# Substitutions at the interface of a minibinder with phloem protein 2

## Sequences and binding site

Target, phloem protein 2 from asterids: MLSARDLHITWSSNALYWCWKPFLQSRFADVAELVMVCWLEIHGKINARMLSPNTTYGAYLVVKFAERAFGLDSLPSDVSVEVGDKQSRGTIYLRHKECREKTVTHERDDGWLEIELGAFYNDGSEKEVKMGLKEVEGVHLKGGLIVEGIELRPK

Starting minibinder, 67 residues: QPVRFSAKYKAVMRKISRRMKEGGPNLDLDQMIEFLREFIRKNPDDINVEYARGDIAVFERARDRLQ

Computed backbone of the complex, before any changes:
């Protein structure tokens, strides 16, 4: 699993926009909480040699929502997974209460939510896997997303 | 259902977004609040007046944390 510290999160070093803090329910030292941005962009990468060959993987953004979360149900977000020249793309709502599809969002027993970024086949060629979520077309403020990291597991 | 954003609300938020990209840790929060208050004053019947009030509250809370 990639921690939030292993991700590239646009403006995450600016405490006005993102807050790095301990979270007792996390396996990691700290998590990233979105305070406010107009441009939400989260990327992760891992070399496929770290994964089982000849295996289809799902990539999942692991999140919670703060009590005062806002702007995360206004417009959809773009999600993607890229391996070499192959790309899986999708569009999801981070907090769309009317969505009944469970294959994109899953609440774990520990209370964390998993948001599917995409799936890819690892053929053993040791290529780089790039995963991402962005909501950059809206100009409105967004806040209250708590990011633990990206989980990868066999489908 | 996506939230609808008016052209005038989008215009003020594009200005704010540019300042957030440029200002970094030195963003002038009072100026951001004033842009939104001006939008409300000039456009009191706009569909996004309440959304803009929410944005003001976000910037006010951020300003209070710095003090």
């Amino acid at each position: 699993m990639l921690s939030a510290r292993d991700l590239h999160i646009t403006w995450s070093s600016n405490a006005l926009y993102w807050c790095w803090k301990p979270f007792l329910q996390s396996r990691f030292a700290d998590v990233a909480e979105l305070v406010m941005v107009c441009w939400l962009e989260i990327h992760g990468k891992i070399n496929a040699r770290m994964l089982s060959p000849n295996t289809t993987y799902g990539a999942y953004l692991v999140v919670k929502f703060a009590e005062r979360a806002f702007g995360l149900d206004s417009l959809p977000s773009d999600v993607s997974v890229e391996v070499g020249d192959k790309q899986s793309r999708g569009t999801i709502y981070l907090r769309h209460k009317e969505c009944r599809e469970k294959t994109v969002t899953h609440e774990r027993d520990d209370g964390w939510l998993e948001i599917e970024l995409g799936a890819f086949y690892n053929d053993g060629s040791e290529k780089e896997v790039k995963m991402g979520l962005k909501e950059v077309e809206g100009v409105h403020l967004k806040g209250g997303l708590i990011v633990e990291g990206i989980e990868l597991r066999p489908k | 259902q996506p939230v609808r954003f008016s052209a005038k609300y989008k215009a003020v938020m594009r200005k704010i977004s540019r300042r957030m990209k440029e200002g970094g840790p030195n963003l002038d929060l009072d100026q951001m609040i004033e842009f939104l208050r001006e939008f409300i004053r000039k456009n009191p019947d706009d569909i996004n007046v309440e959304y803009a009030r929410g944005d003001i509250a976000v910037f006010e809370r951020a300003r209070d944390r710095l003090q």

The site lay in target loops. Binder Met20, on helix 1, rested against target Tyr17, Met36, Val37 and Leu141, and binder Asp55, Val58 and Phe59, on helix 3, also converged on Leu141. Binder Phe5, Lys10 and Met13 gathered around target Val139 and His140, while binder Val3 and Tyr51 hydrogen-bonded to target Ser74.

All structures and outcomes were computational predictions, and none was confirmed by experiment. Each mutant was compared with the parent sequence, meaning the best design at that point.

## Helix 1 and the turn into helix 2

K21R left the modelled interface essentially unchanged. Binder Lys21 had lain against target Trp11 and Trp39, whereas arginine kept only Trp11. The Trp39 contact from this position therefore seemed dispensable, and the parent sequence was retained.

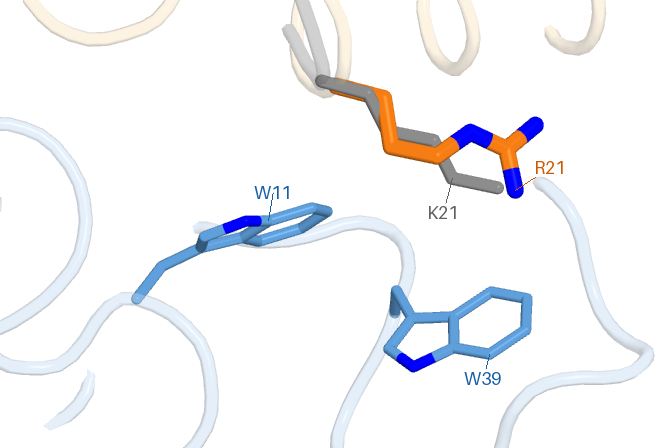
K21R beside target Trp11 and Trp39, with the old side chain in gray, the new one in orange and target residues in blue. The close-ups each come from a single predicted structure, whose polar contacts are dashed; a bond that most other predictions lack is treated as absent in the text.

P25H was expected neither to help nor to hurt. In the binder loop after helix 1, proline had only grazed target Asn14. Histidine made fuller contact with that residue, to no evident benefit, and was not kept.

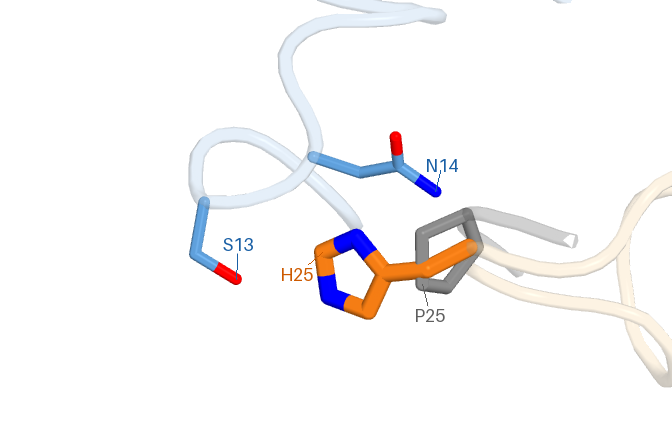
P25H with target Ser13 and Asn14.

The M13V/L29V mutant was predicted to bind far more weakly and was discarded. Binder residue 13 still met target Val139 and His140, residue 29 on helix 2 still met target Leu16, and binder Leu66 gained a contact with target Ala15. The contacts thus did not explain the loss. Valine is short, branched near the backbone and less suited to helices, so looser packing or a less stable helix was plausible at either position.

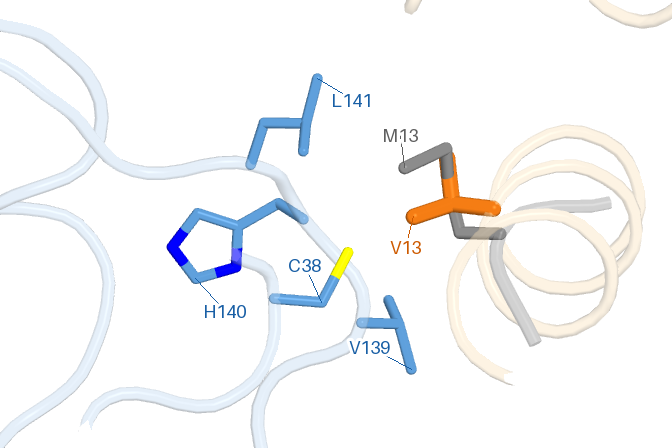
M13V with target Cys38, Val139, His140 and Leu141.

With L29F, the modelled interface improved. Phenylalanine leaned on target Leu16 as leucine had, while binder Tyr9 gained a contact with target Val139 and binder Met20 lost one with target Val37. The ring may have covered Leu16 differently or subtly reseated the binder. L29F was carried into the parent sequence.

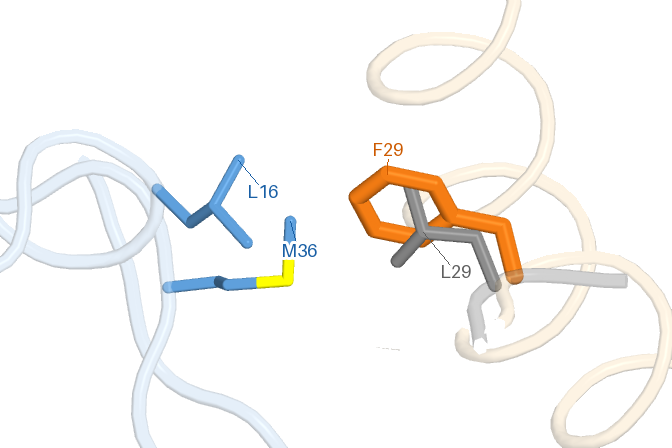
L29F with target Leu16 and Met36.

## The surface around target Val139, His140 and Leu141

Y9R/D55L was expected to hurt severely and was not adopted. In the parent sequence, binder Tyr9 on helix 1 touched target Val139, and binder Asp55 touched target Leu141. The mutant could not be placed reliably on the target, leaving its contacts unknown. A charge beside the nonpolar valine, or loss of the aspartate, could have been responsible.

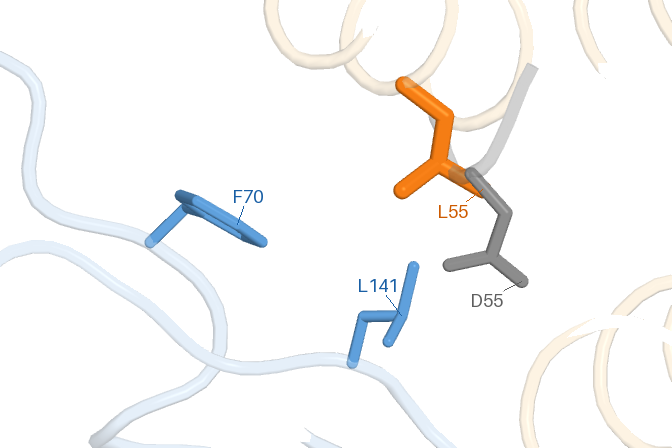
D55L with target Phe70 and Leu141.

The modelled interface deteriorated sharply with M20W/D55Y, which was also set aside. Binder Met20 had nestled among target Tyr17, Met36 and Leu141, with a backbone hydrogen bond to Tyr17, and binder Asp55 had shared Leu141. No dependable arrangement emerged for the mutant. Two bulky rings directed at the same leucine may have crowded the interface, although their effects could not be separated.

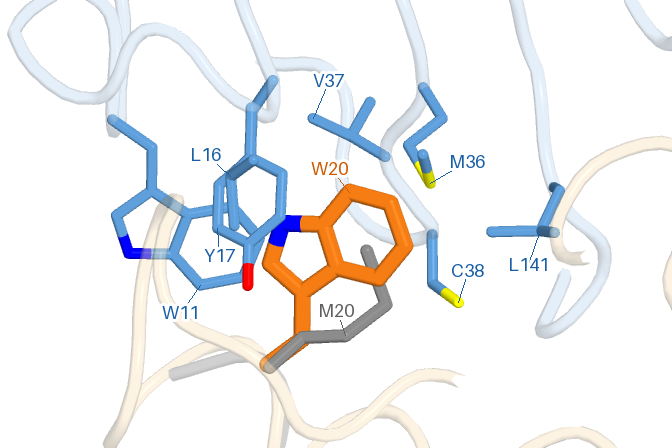
M20W laid onto the parent's pose, with target Trp11, Tyr17, Met36, Leu141 and their neighbours.

For F5Y/G24T, weaker binding was predicted, and neither substitution was kept. In the binder's N-terminal loop, Tyr5 preserved the phenylalanine's contacts with target Leu75 and His140, added Gly138 and Val139, and hydrogen-bonded to His140 and the Val139 backbone. Binder Thr24 settled against target Asn14, where glycine had only brushed Asn14, Leu16 and Tyr17. Binder Val3 also reached target Leu75.

Against these gains, binder Lys10 lost target Val139 and binder Met13 lost target His140. The new hydroxyl at position 5 may have displaced helix 1, or threonine may have strained a loop suited to glycine. Extra hydrogen bonds did not guarantee a better interface.

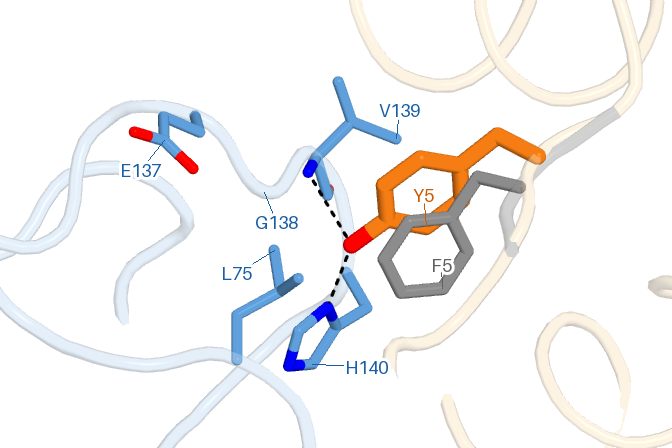
F5Y with target Leu75 and the segment from Glu137 to His140.

F5W/M13V was predicted to bind much more weakly and was dropped. Binder Phe5 had covered target Leu75 and His140, and binder Met13 had covered Val139 and His140, but the mutant's position was too uncertain to assign contacts. Enlarging one partner of His140 while shortening another may have spoiled their joint fit. Both mutants containing M13V fared badly, though it was never tested alone.

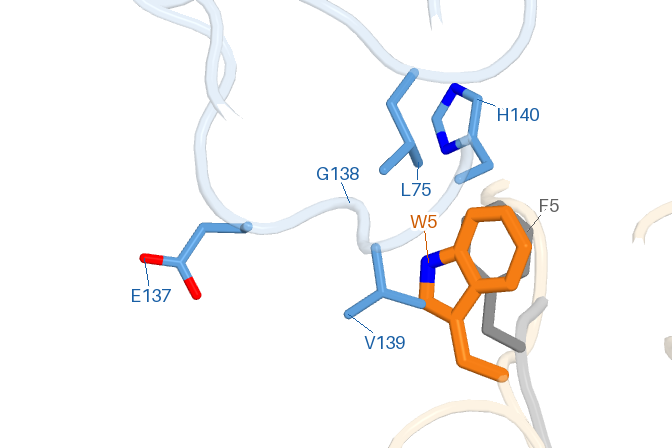
F5W with target Leu75, Glu137, Gly138, Val139 and His140.

M20F/D55E caused a large deterioration in the modelled interface and was rejected. No trustworthy complex remained to show whether the new side chains could replace binder Met20 at target Tyr17, Met36 and Leu141, or binder Asp55 at Leu141. Since glutamate preserved the charge, side-chain size or shape at one or both positions was the likelier cause.

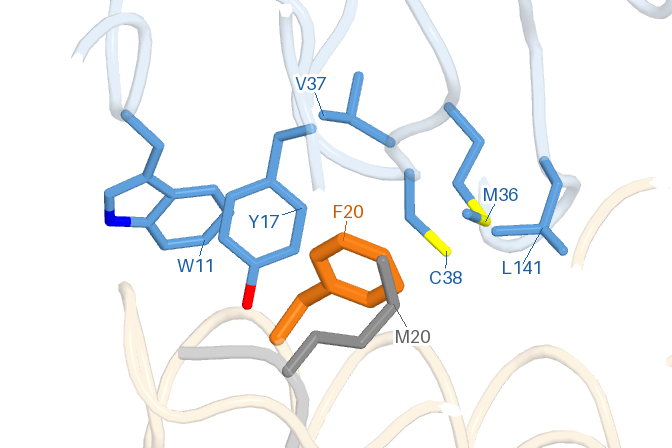
M20F among target residues including Trp11, Tyr17, Met36 and Leu141.

M20I alone was expected to hurt greatly, so methionine stayed. The parent's contacts with target Tyr17, Met36 and Leu141 again gave way to an unresolved binding mode, this time through a single substitution. Isoleucine is hydrophobic and similar in size to methionine, which suggested that the site needed a flexible, unbranched chain. That reading also fitted the tryptophan and phenylalanine mutants, whose losses need not have come from position 55.

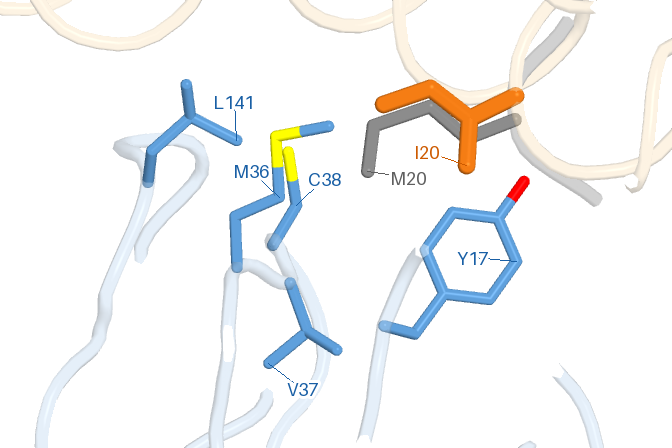
M20I with target Tyr17, Met36, Val37, Cys38 and Leu141.

## Binder loops and flanking helix positions

Predicted binding was about the same with P25A, which was not retained. Binder Pro25 had skimmed target Asn14 and Leu16, and alanine skimmed only Leu16. Together with P25H, this suggested a tolerant position that contributed little.

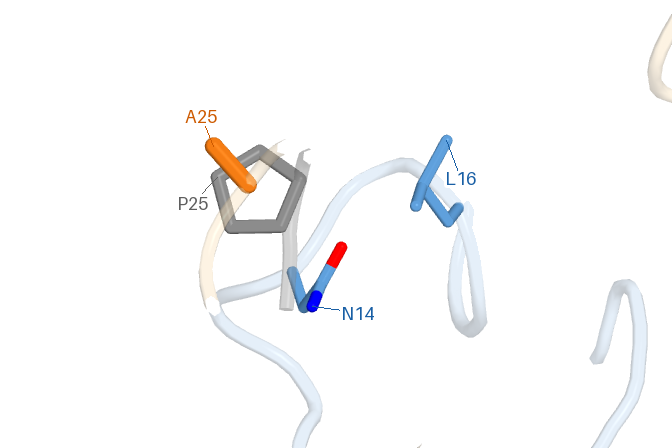
P25A with target Asn14 and Leu16.

P2A made no appreciable difference to the modelled interface. Binder Pro2 had made glancing contact with target Ser74, Leu75 and Tyr93, whereas alanine formed a backbone hydrogen bond to Tyr93. A bond so near the chain end, probably exposed to water, may have been worth little. Proline remained.

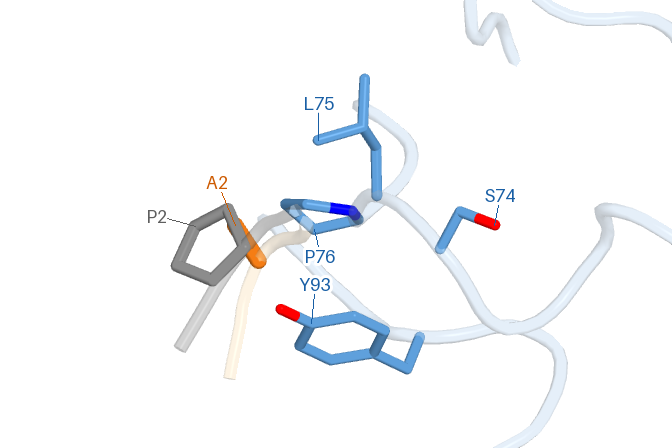
P2A with target Ser74, Leu75, Pro76 and Tyr93.

The F29Q/Y51R mutant was predicted to bind about as tightly as the parent sequence and did not replace it. Binder Gln29 maintained the contact with target Leu16. On helix 3, binder Tyr51 had hydrogen-bonded to target Ser74 and lain against Ser74 and His140, but arginine scarcely reached these residues or Gly71. Binder Val3 lost its backbone hydrogen bond to Ser74, and binder Tyr9 lost target Val139.

Meanwhile, binder Met20, Lys21 and Leu27 gained contacts with target Val37, Trp39 and Leu16, respectively. Gains on one side may have offset losses on the other, and an aromatic ring at position 29 appeared unnecessary in this combination.

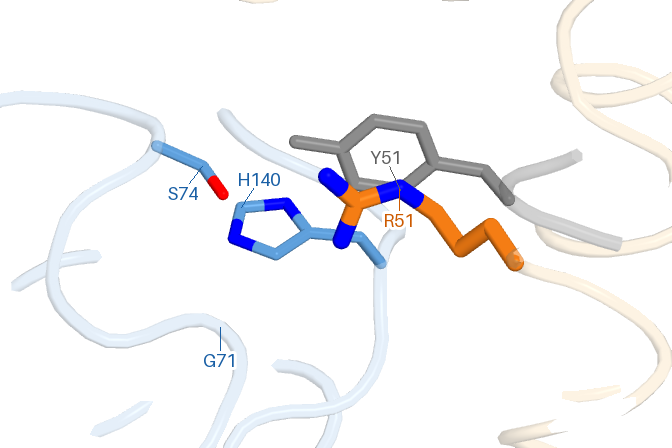
Y51R from the double mutant, with target Gly71, Ser74 and His140.

R14K was expected to be neutral and was not carried forward. Binder Arg14, on helix 1, had only marginal contact with target Val139, and lysine had no persistent partner. Exchanging one positive side chain for another at the rim apparently mattered little.

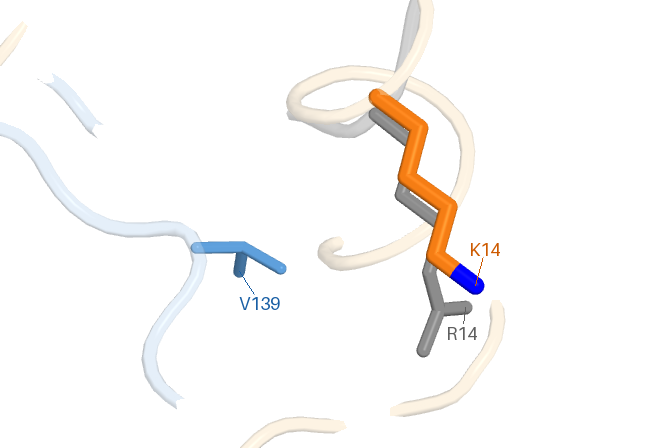
R14K with target Val139.

## The target's tryptophans and its Ser74 loop

S17H/E50D was predicted to bind more tightly and became the parent sequence. Binder Ser17, on helix 1, had touched only target Cys38, whereas histidine also reached Trp11 and Trp39. Binder Met20 gained a contact with Trp11 as well. Binder residue 50, on helix 3, had no lasting target contact as either glutamate or aspartate. Packing of the imidazole ring against the tryptophans was the more plausible explanation, but neither substitution was tested separately.

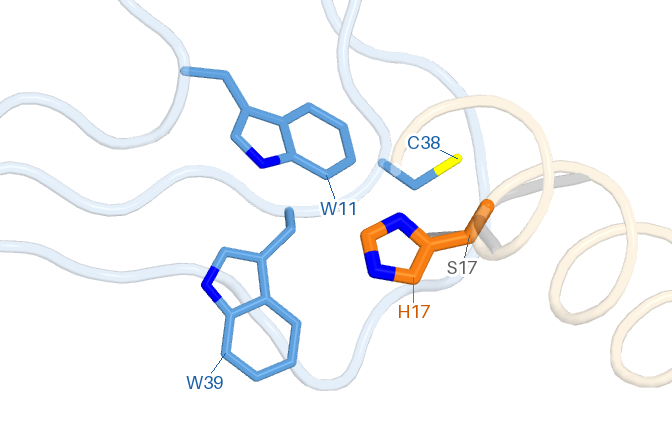
S17H with target Trp11, Cys38 and Trp39.

With Y51R alone, the modelled interface deteriorated, and tyrosine was retained. Binder Arg51 still hydrogen-bonded to target Ser74 but lacked the ring's packing against Ser74 and His140. Binder Tyr9 also lost target His140, and binder Met20 lost target Trp11. The ring therefore seemed to supply something beyond a hydrogen bond. The neutral result for F29Q/Y51R may have reflected compensating contacts in that different sequence.

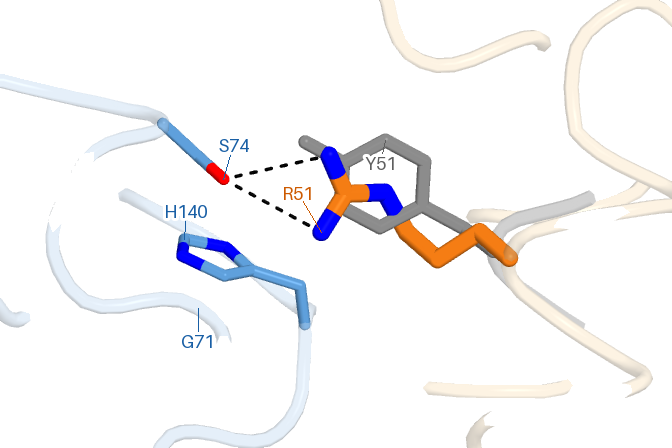
Y51R as a single substitution, with target Gly71, Ser74 and His140.

## The interface as a whole

The best design carried S17H/L29F/E50D: QPVRFSAKYKAVMRKIHRRMKEGGPNLDFDQMIEFLREFIRKNPDDINVDYARGDIAVFERARDRLQ

It was predicted to bind far more tightly than the starting design, and its interface was modelled with confidence.

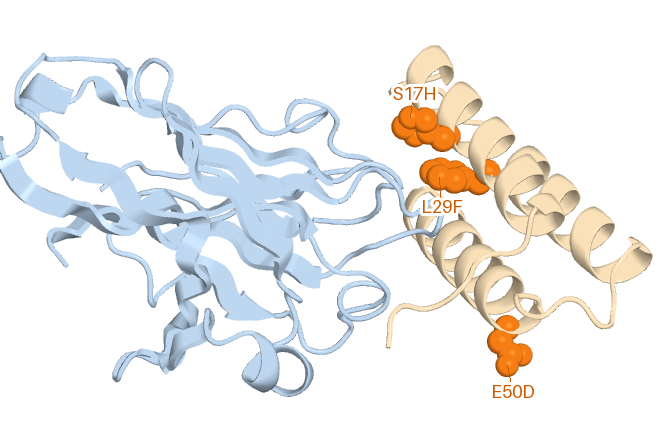
The final complex, with the target in pale blue, the binder in pale orange and the S17H/L29F/E50D side chains as orange spheres.

The predictions favored a largely hydrophobic and aromatic binder face, closely fitted to the target loops. Its clearest requirement was flexible, unbranched Met20 against target Tyr17, Met36 and Leu141, supported by binder Val58 and Phe59, which were never varied. Rings were favored at binder Phe29 against target Leu16, at binder Tyr51 against target Ser74 and His140, and probably at binder His17 against target Trp11 and Trp39. Binder Phe5, Tyr9, Met13, Gly24 and Asp55 seemed best preserved, although that evidence came only from double mutants. Binder positions 2, 14, 21 and 25 tolerated the substitutions tried without benefit. The predictions argued against branched or aromatic side chains at position 20, arginine alone at position 51, and new polar contacts gained at the expense of packing around target Val139 and His140.